# Mutating a minibinder against a Carboxydocella dehydratase

The starting design was an 88-residue minibinder modelled against 3-hydroxyacyl-[acyl-carrier-protein] dehydratase from Carboxydocella, or possibly one domain of it. All structures and binding outcomes here were computed, not measured.

Target: MYPLPHRPPFILLDQWEIVEPGYKARGHKLITACEGWRYWSGPLLWEALGQLAALALGQATMLTGIDTAILHRPLLAGEQLHLEAEIIAFKRGFGKRQGRAWVEGELVGELQGSFVSLERGTKA

Starting design: SPPRPVVNAKFVGLDGEVERVTADRSNIDALLEEMFNEEYTEIILNVSPSGSSDALSEEERERYFRFIRDFVERLRSRAARYLRRGRQ

Predicted structure:
Amino acid sequence: MYPLPHRPPFILLDQWEIVEPGYKARGHKLITACEGWRYWSGPLLWEALGQLAALALGQATMLTGIDTAILHRPLLAGEQLHLEAEIIAFKRGFGKRQGRAWVEGELVGELQGSFVSLERGTKA
Amino acid sequence: SPPRPVVNAKFVGLDGEVERVTADRSNIDALLEEMFNEEYTEIILNVSPSGSSDALSEEERERYFRFIRDFVERLRSRAARYLRRGRQ
């Protein structure tokens, strides 16, 4: 299996809160120039939402499908992202999740997808 | 012939010009490069199996999962390089 480009994944969240364990988390991220010289691209936002969704679930996950992933406008240095991730369904290691991001109340990004848990019950 | 997994993307440029790209494994790296292009103000992606997922055979589902996994891995790798460049 091809390994990821680095052992620990980079973390794109400044802070987060588990609102409802297994189901919902909120987070935020201040976009700085040192992380994206002119703007944060859509893929970075969607990765941040994915990290938040895994925190909401409490398990490592991998996307198995993307129904939609949208960046509604460029995200600029100095903007504070407010993020929300929800687990819509989760059964037998597979699920659906959604994420949303706002800047000052404006919806700026979305991710809806399916996923698989990379963790199973603790029998080993 | 069975459907093949693809990424569908819509880019909106700074001048409002819309470009639509469909990528499979043969051109996915070009799509990824474009997604980090600062000339676009809006990106919308959809990654789906062709046709209904309920109709996919196990082999087709496996092909789809491999495709999305490879896509996500490449996306994360490029994002990591982008972030490191921005810090230098």
């Amino acid at each position: 299996m091809y390994p990821l480009p680095h052992r620990p994944p980079f973390i794109l969240l400044d802070q987060w809160e588990i609102v409802e364990p297994g189901y919902k988390a909120r987070g935020h991220k201040l976009i700085t120039a040192c992380e994206g010289w002119r703007y944060w691209s859509g893929p970075l936002l969607w990765e941040a939402l994915g990290q938040l969704a895994a925190l909401a679930l409490g398990q490592a996950t991998m996307l198995t499908g993307i129904d939609t992933a949208i960046l509604h406008r460029p995200l600029l240095a100095g903007e504070q992202l407010h993020l929300e991730a929800e687990i819509i369904a989760f059964k037998r290691g597979f699920g659906k999740r959604q994420g949303r991001a706002w800047v000052e109340g404006e919806l700026v990004g979305e991710l809806q997808g399916s996923f698989v848990s990379l963790e199973r019950g603790t029998k080993a | 012939s069975p459907p093949r997994p693809v990424v569908n993307a819509k880019f909106v440029g700074l001048d409002g010009e819309v470009e639509r790209v469909t990528a499979d494994r043969s051109n996915i790296d070009a799509l990824l490069e474009e997604m980090f292009n600062e000339e676009y103000t809006e990106i919308i992606l959809n990654v789906s199996p062709s046709g209904s997922s309920d109709a996919l055979s196990e082999e087709e589902r496996e092909r789809y999962f491999r495709f999305i996994r490879d896509f996500v891995e490449r996306l994360r790798s490029r994002a990591a390089r982008y972030l490191r460049r921005g810090r230098q």

The binder's third strand paired with a target strand, with I43, L45 and V47 making backbone hydrogen bonds to target L71, A69 and I66, respectively. Its second helix ran across target M62 to G65, formed a salt bridge from R76 to target E47, and reached target F10. The end of its first helix rested near target Y39, P43 and W46.

Each round mutated the best design so far, called the parent sequence, and was compared with it.

## Round 1: M35L

M35L, in the first helix, gave a predicted gain and entered the parent sequence. Methionine had touched target P43 and W46, whereas leucine kept only P43. Elsewhere, binder L45 picked up target I66 and binder A79 picked up target F10, although binder Y82 left target G36. The shorter side chain may have let the binder settle more snugly.

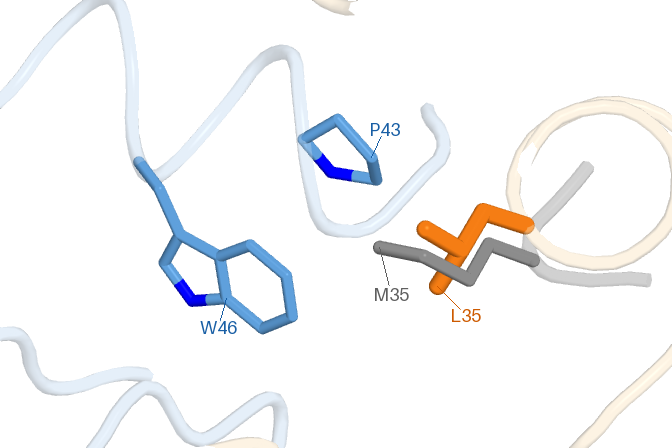
M35L beside target P43 and W46, with the old side chain gray, the new one orange and target residues blue. These views use one predicted model apiece and draw its polar contacts as dashes; only those that persist from model to model count as bonds in the text.

## Round 2: R76Y

With R76Y in the second helix, predicted binding was far weaker. Arginine had packed against target E47 and paired with its charge, while tyrosine lay against target P9 instead. Binder E38 and A79 also lost contacts. An uncharged ring cannot replace a salt bridge, which probably explained much of the drop.

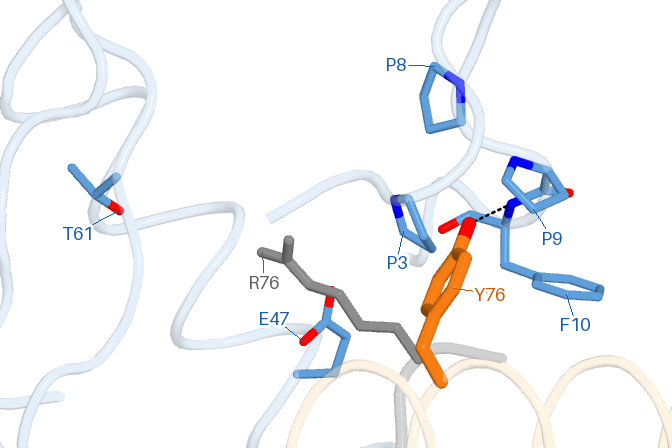
R76Y with target P9, F10 and E47.

## Round 3: L83R

L83R, late in the second helix, left the prediction about level and was not kept. Leucine had packed on target F10 and L44; arginine lay against target W37 and hydrogen-bonded to the backbone of target E35. The two arrangements appeared to be of similar worth.

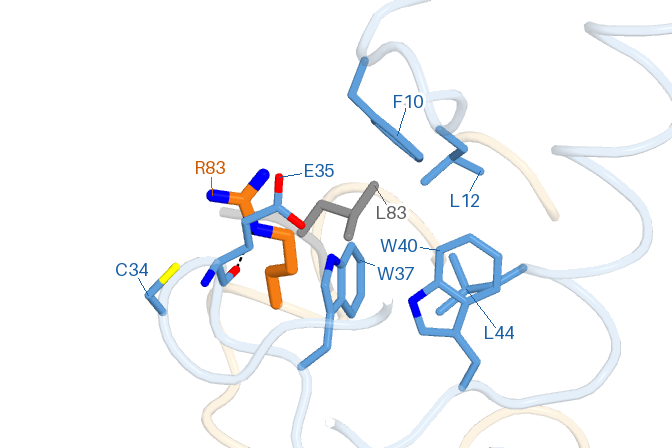
L83R among target F10, E35, W37 and L44.

## Round 4: L45W

L45W, on the pairing strand, came out far behind in the prediction. Leucine had fitted among target W46, I66 and A69. Tryptophan still touched the first two but lost A69, backbone hydrogen bond included, and binder V47 lost its bond to target I66. The bulky ring seemed to pry the strands apart.

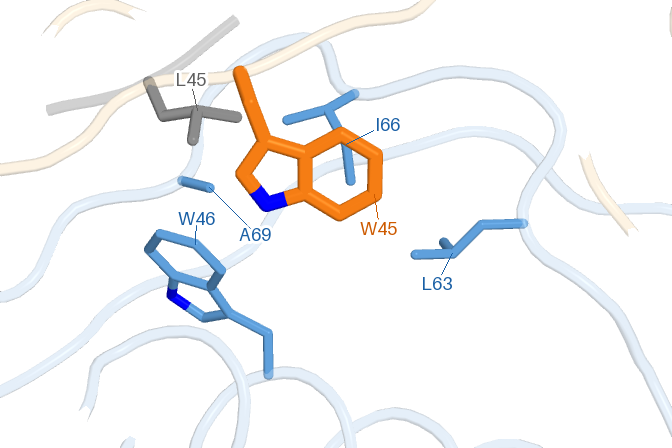
L45W with target W46, I66 and A69.

## Round 5: T41P+R69Q

The pair T41P+R69Q was inferior by the score. On the strand, proline retained the backbone bond to target R73 and added packing on target P74. In the second helix, glutamine touched target M62 as arginine had. These contacts did not explain the loss, and neither mutation could be blamed individually.

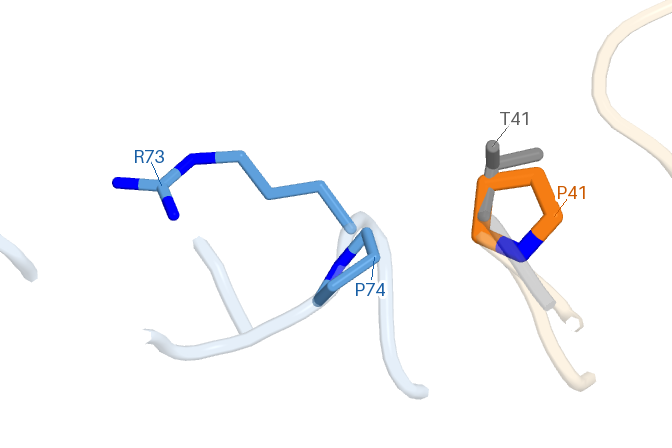
T41P next to target R73 and P74.

## Round 6: L45I

L45I produced a predicted loss. Isoleucine preserved the backbone bond to target A69 and the packing on target W46 and A69, but no longer reached target I66. The two side chains are isomers, so the shape of the branching probably mattered here as well as hydrophobicity.

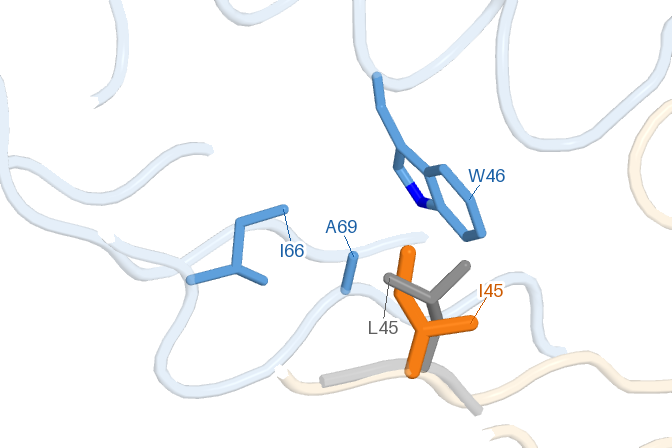
L45I with target W46, I66 and A69.

## Round 7: L45K

Predicted binding was much weaker with L45K. The complex could no longer be modelled reliably, so no new contacts could be read. Putting a charge where leucine had met the nonpolar surfaces of target W46, I66 and A69 was presumably costly.

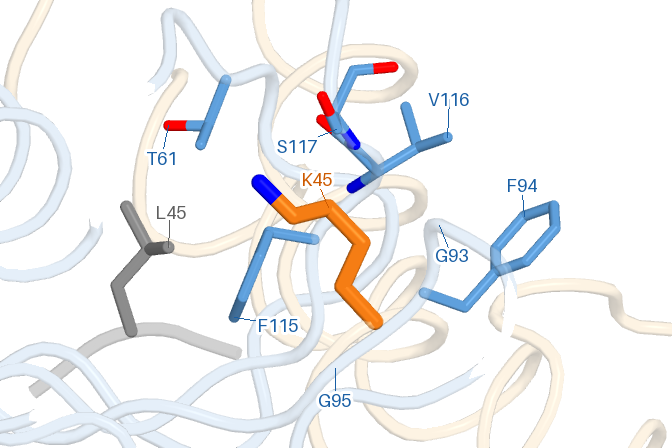
L45K laid onto the earlier design's pose, with target T61, F94 and F115 among the residues drawn.

## Round 8: A79F

A79F, in the second helix, came out behind in the prediction. Alanine had touched target F10, while phenylalanine met target L44. Binder A80 lost target F10, binder L83 moved from target L44 to W37, and binder R76 stopped packing on target E47. The rigid ring may have crowded its neighbours.

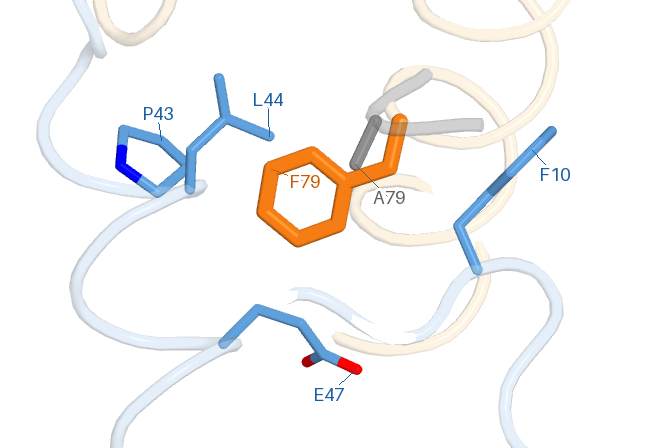
A79F among target F10, P43, L44 and E47.

## Round 9: E42L

E42L, on the pairing strand, was inferior by the score. Glutamate had rested on target H72, whereas leucine packed on target W46 and made a backbone bond to target L71. Those had been the partners of binder I43, suggesting that the strand had slipped by one residue. Binder L45 also lost target I66, and binder A79 lost target F10.

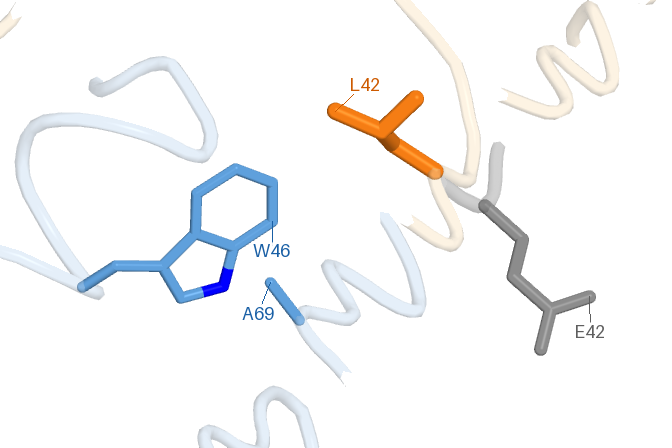
E42L near target W46 and A69, with the old binder laid onto the new pose.

## Round 10: F71W

F71W, in the second helix, brought a large predicted loss. Phenylalanine had packed on target I66, but tryptophan found no lasting partner on the target, and binder L45 lost that same isoleucine. The larger ring probably disrupted a tight hydrophobic cluster shared by helix and strand.

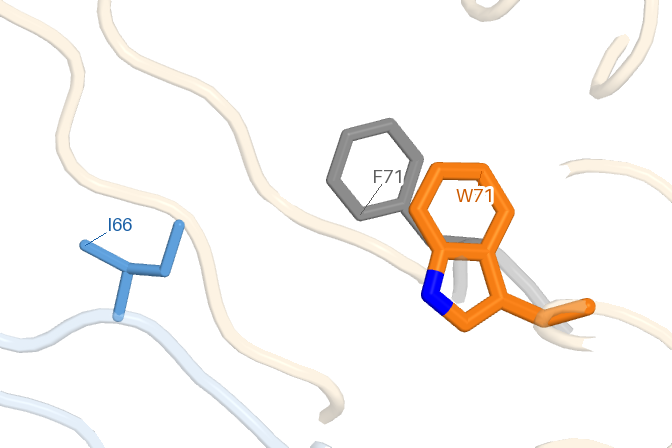
F71W beside target I66.

## Round 11: E38L

Predicted binding was weaker with E38L, in the loop after the first helix. Both residues hydrogen-bonded through their backbone to target Y39, so the contacts offered no explanation. A polar side chain may simply have suited this loop better.

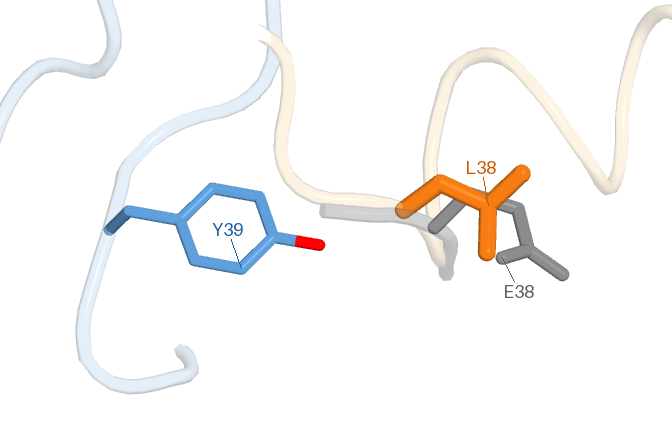
E38L beside target Y39.

## Round 12: E39F

E39F, one step along the loop, fell far behind in the prediction. Glutamate had formed a salt bridge with target R38, and had both packed on and made a backbone bond to target Y39. The variant had no dependable placement, plausibly because the charge pair was gone.

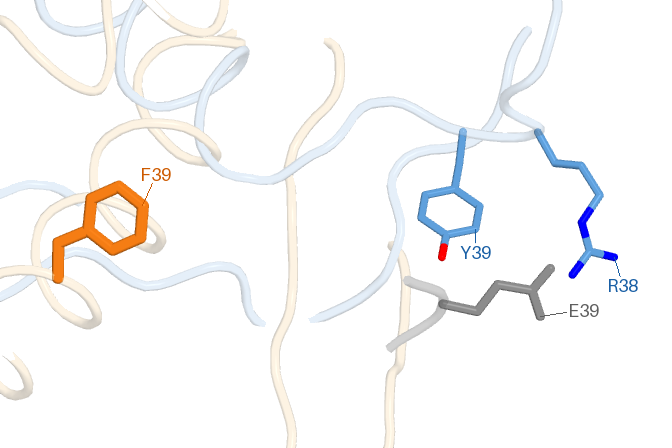
E39F laid onto the earlier design's pose, near target R38 and Y39.

## Round 13: E39W

E39W was far inferior by the score, and its position on the target was likewise uncertain. Two aromatic replacements had now failed to stand in for glutamate. That suggested a need for negative charge beside target R38, though poor tolerance of bulk would fit equally well.

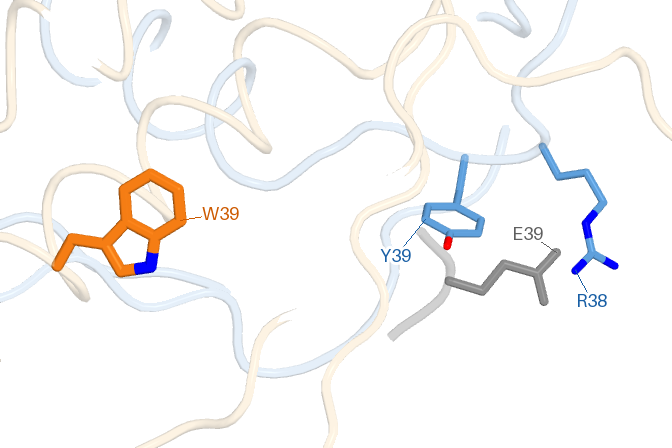
E39W laid onto the earlier design's pose, near target R38 and Y39.

## Round 14: I43N+F65H

Together, I43N+F65H caused a large predicted loss, with no trustworthy model of the complex. On the strand, I43 had packed on target W46 and bonded to the backbone of target L71; in the second helix, F65 had covered target T64. Both hydrophobic contacts were made more polar at once, so their effects could not be separated.

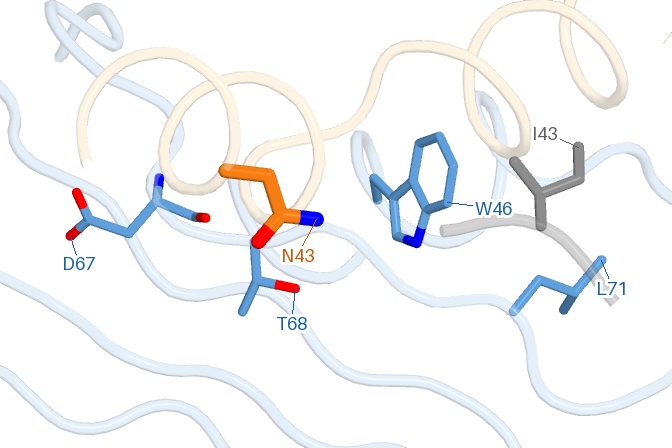
I43N laid onto the earlier design's pose, near target W46 and L71.

## Round 15: E42I

E42I made predicted binding far weaker. Where glutamate had lain against target H72, isoleucine left the binding mode unresolved. Together with E42L, this suggested that a polar residue here helped define which face of the strand turned toward the target's hydrophobic surface.

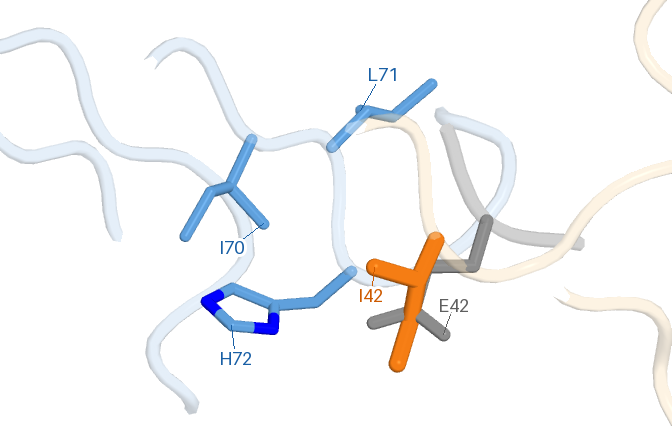
E42I with target I70, L71 and H72.

## Round 16: I43L

I43L ended far behind in the prediction. Leucine still touched target W46, but the backbone bond to target L71 disappeared. Binder E38, L45 and F65 also lost contacts with target Y39, A69 and T64, respectively. Isoleucine's beta-branching, which favors strand geometry, may have helped hold the pairing in place.

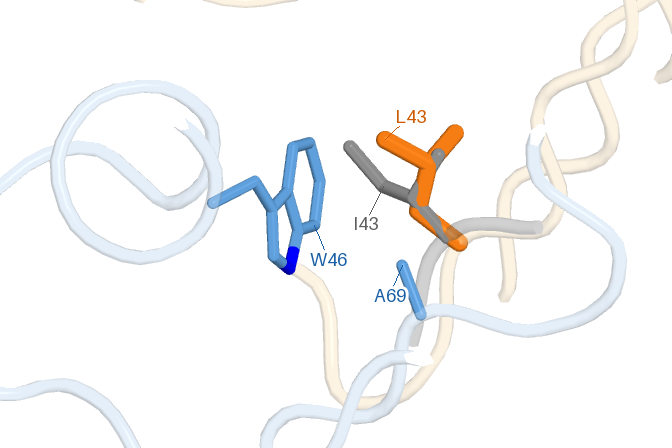
I43L near target W46 and A69, with the old binder laid onto the new pose.

## Round 17: A79M

A79M was superior by the score and joined M35L in the parent sequence. Alanine had reached only target F10, whereas methionine lay across target P43, L44 and E47. The gain came even though binder R76 stopped packing on target E47 and binder Y82 lost its bond to the backbone of target Y39. A flexible chain apparently filled this space in a way that phenylalanine could not.

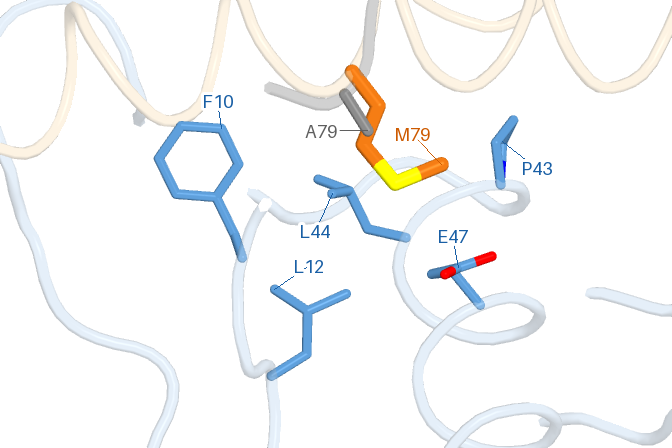
A79M among target F10, P43, L44 and E47.

## Round 18: Y64F

Y64F, in the second helix, led to a large predicted loss. Tyrosine had only grazed target T64, G65 and I66, and phenylalanine made no persistent contact. Such light contacts did not account for so large an effect from removing one hydroxyl.

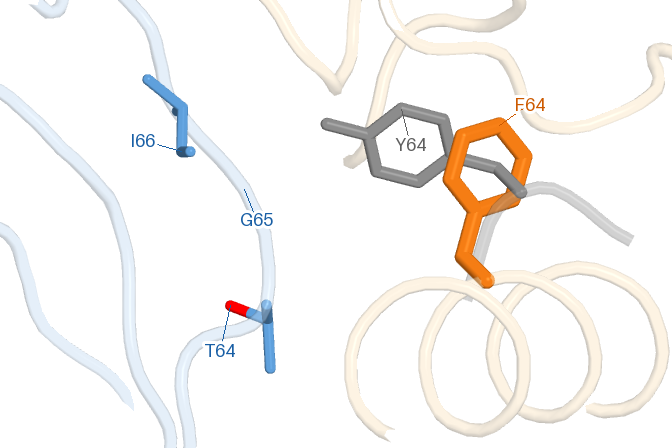
Y64F near target T64, G65 and I66.

## Round 19: I68V+L83R

I68V+L83R, both in the second helix, came out ahead in the prediction and were kept. Valine retained isoleucine's contacts with target T64 and G65 and added target L63. Arginine kept target F10, exchanged target L44 for W37, and hydrogen-bonded to the backbone of target E35. Binder R76 also regained its packing on target E47. L83R alone had been neutral, but before A79M was present, so the gain could not be assigned to either mutation.

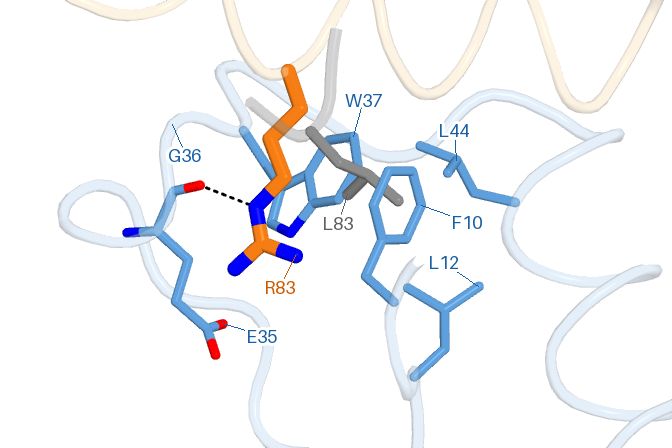
L83R among target F10, E35, W37 and L44.

## The final design

The best design carried M35L+I68V+A79M+L83R. Its predicted binding was far stronger than that of the start, and its interface was modelled with confidence.

Final design: SPPRPVVNAKFVGLDGEVERVTADRSNIDALLEELFNEEYTEIILNVSPSGSSDALSEEERERYFRFVRDFVERLRSRMARYRRRGRQ

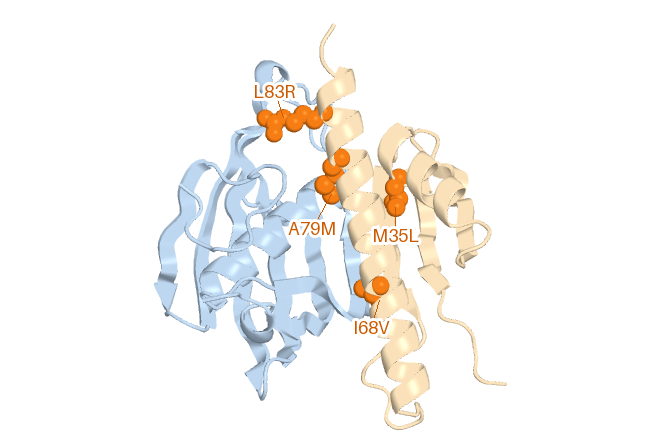
The final complex, with the target pale blue, the binder pale orange and side chains that differ from the start as orange spheres.

## What the target wants

The predictions favored a binder strand paired along target I66 to R73, with isoleucine at 43 against target W46 and L71, and leucine at 45 among target W46, I66 and A69. Binder F71 completed the packing on target I66. Larger rings at 45 or 71, a charge at 45, and even isomer swaps at 43 or 45 were disfavored.

Around target P43 and L44, the predictions preferred flexible or aliphatic side chains on the binder: leucine at 35, and methionine rather than alanine or phenylalanine at 79. Valine at 68, against target L63 to G65, and arginine at 83, against target W37 and the E35 backbone, were favored as a pair.

The predictions also favored keeping the binder's polar residues, notably R76 opposite target E47, E42 beside target H72, and the loop glutamates E38 and E39, although those two were not among the final design's main contacts. Binder Y64 was best left with its hydroxyl. Hydrophobic or aromatic replacements at these positions consistently weakened predicted binding.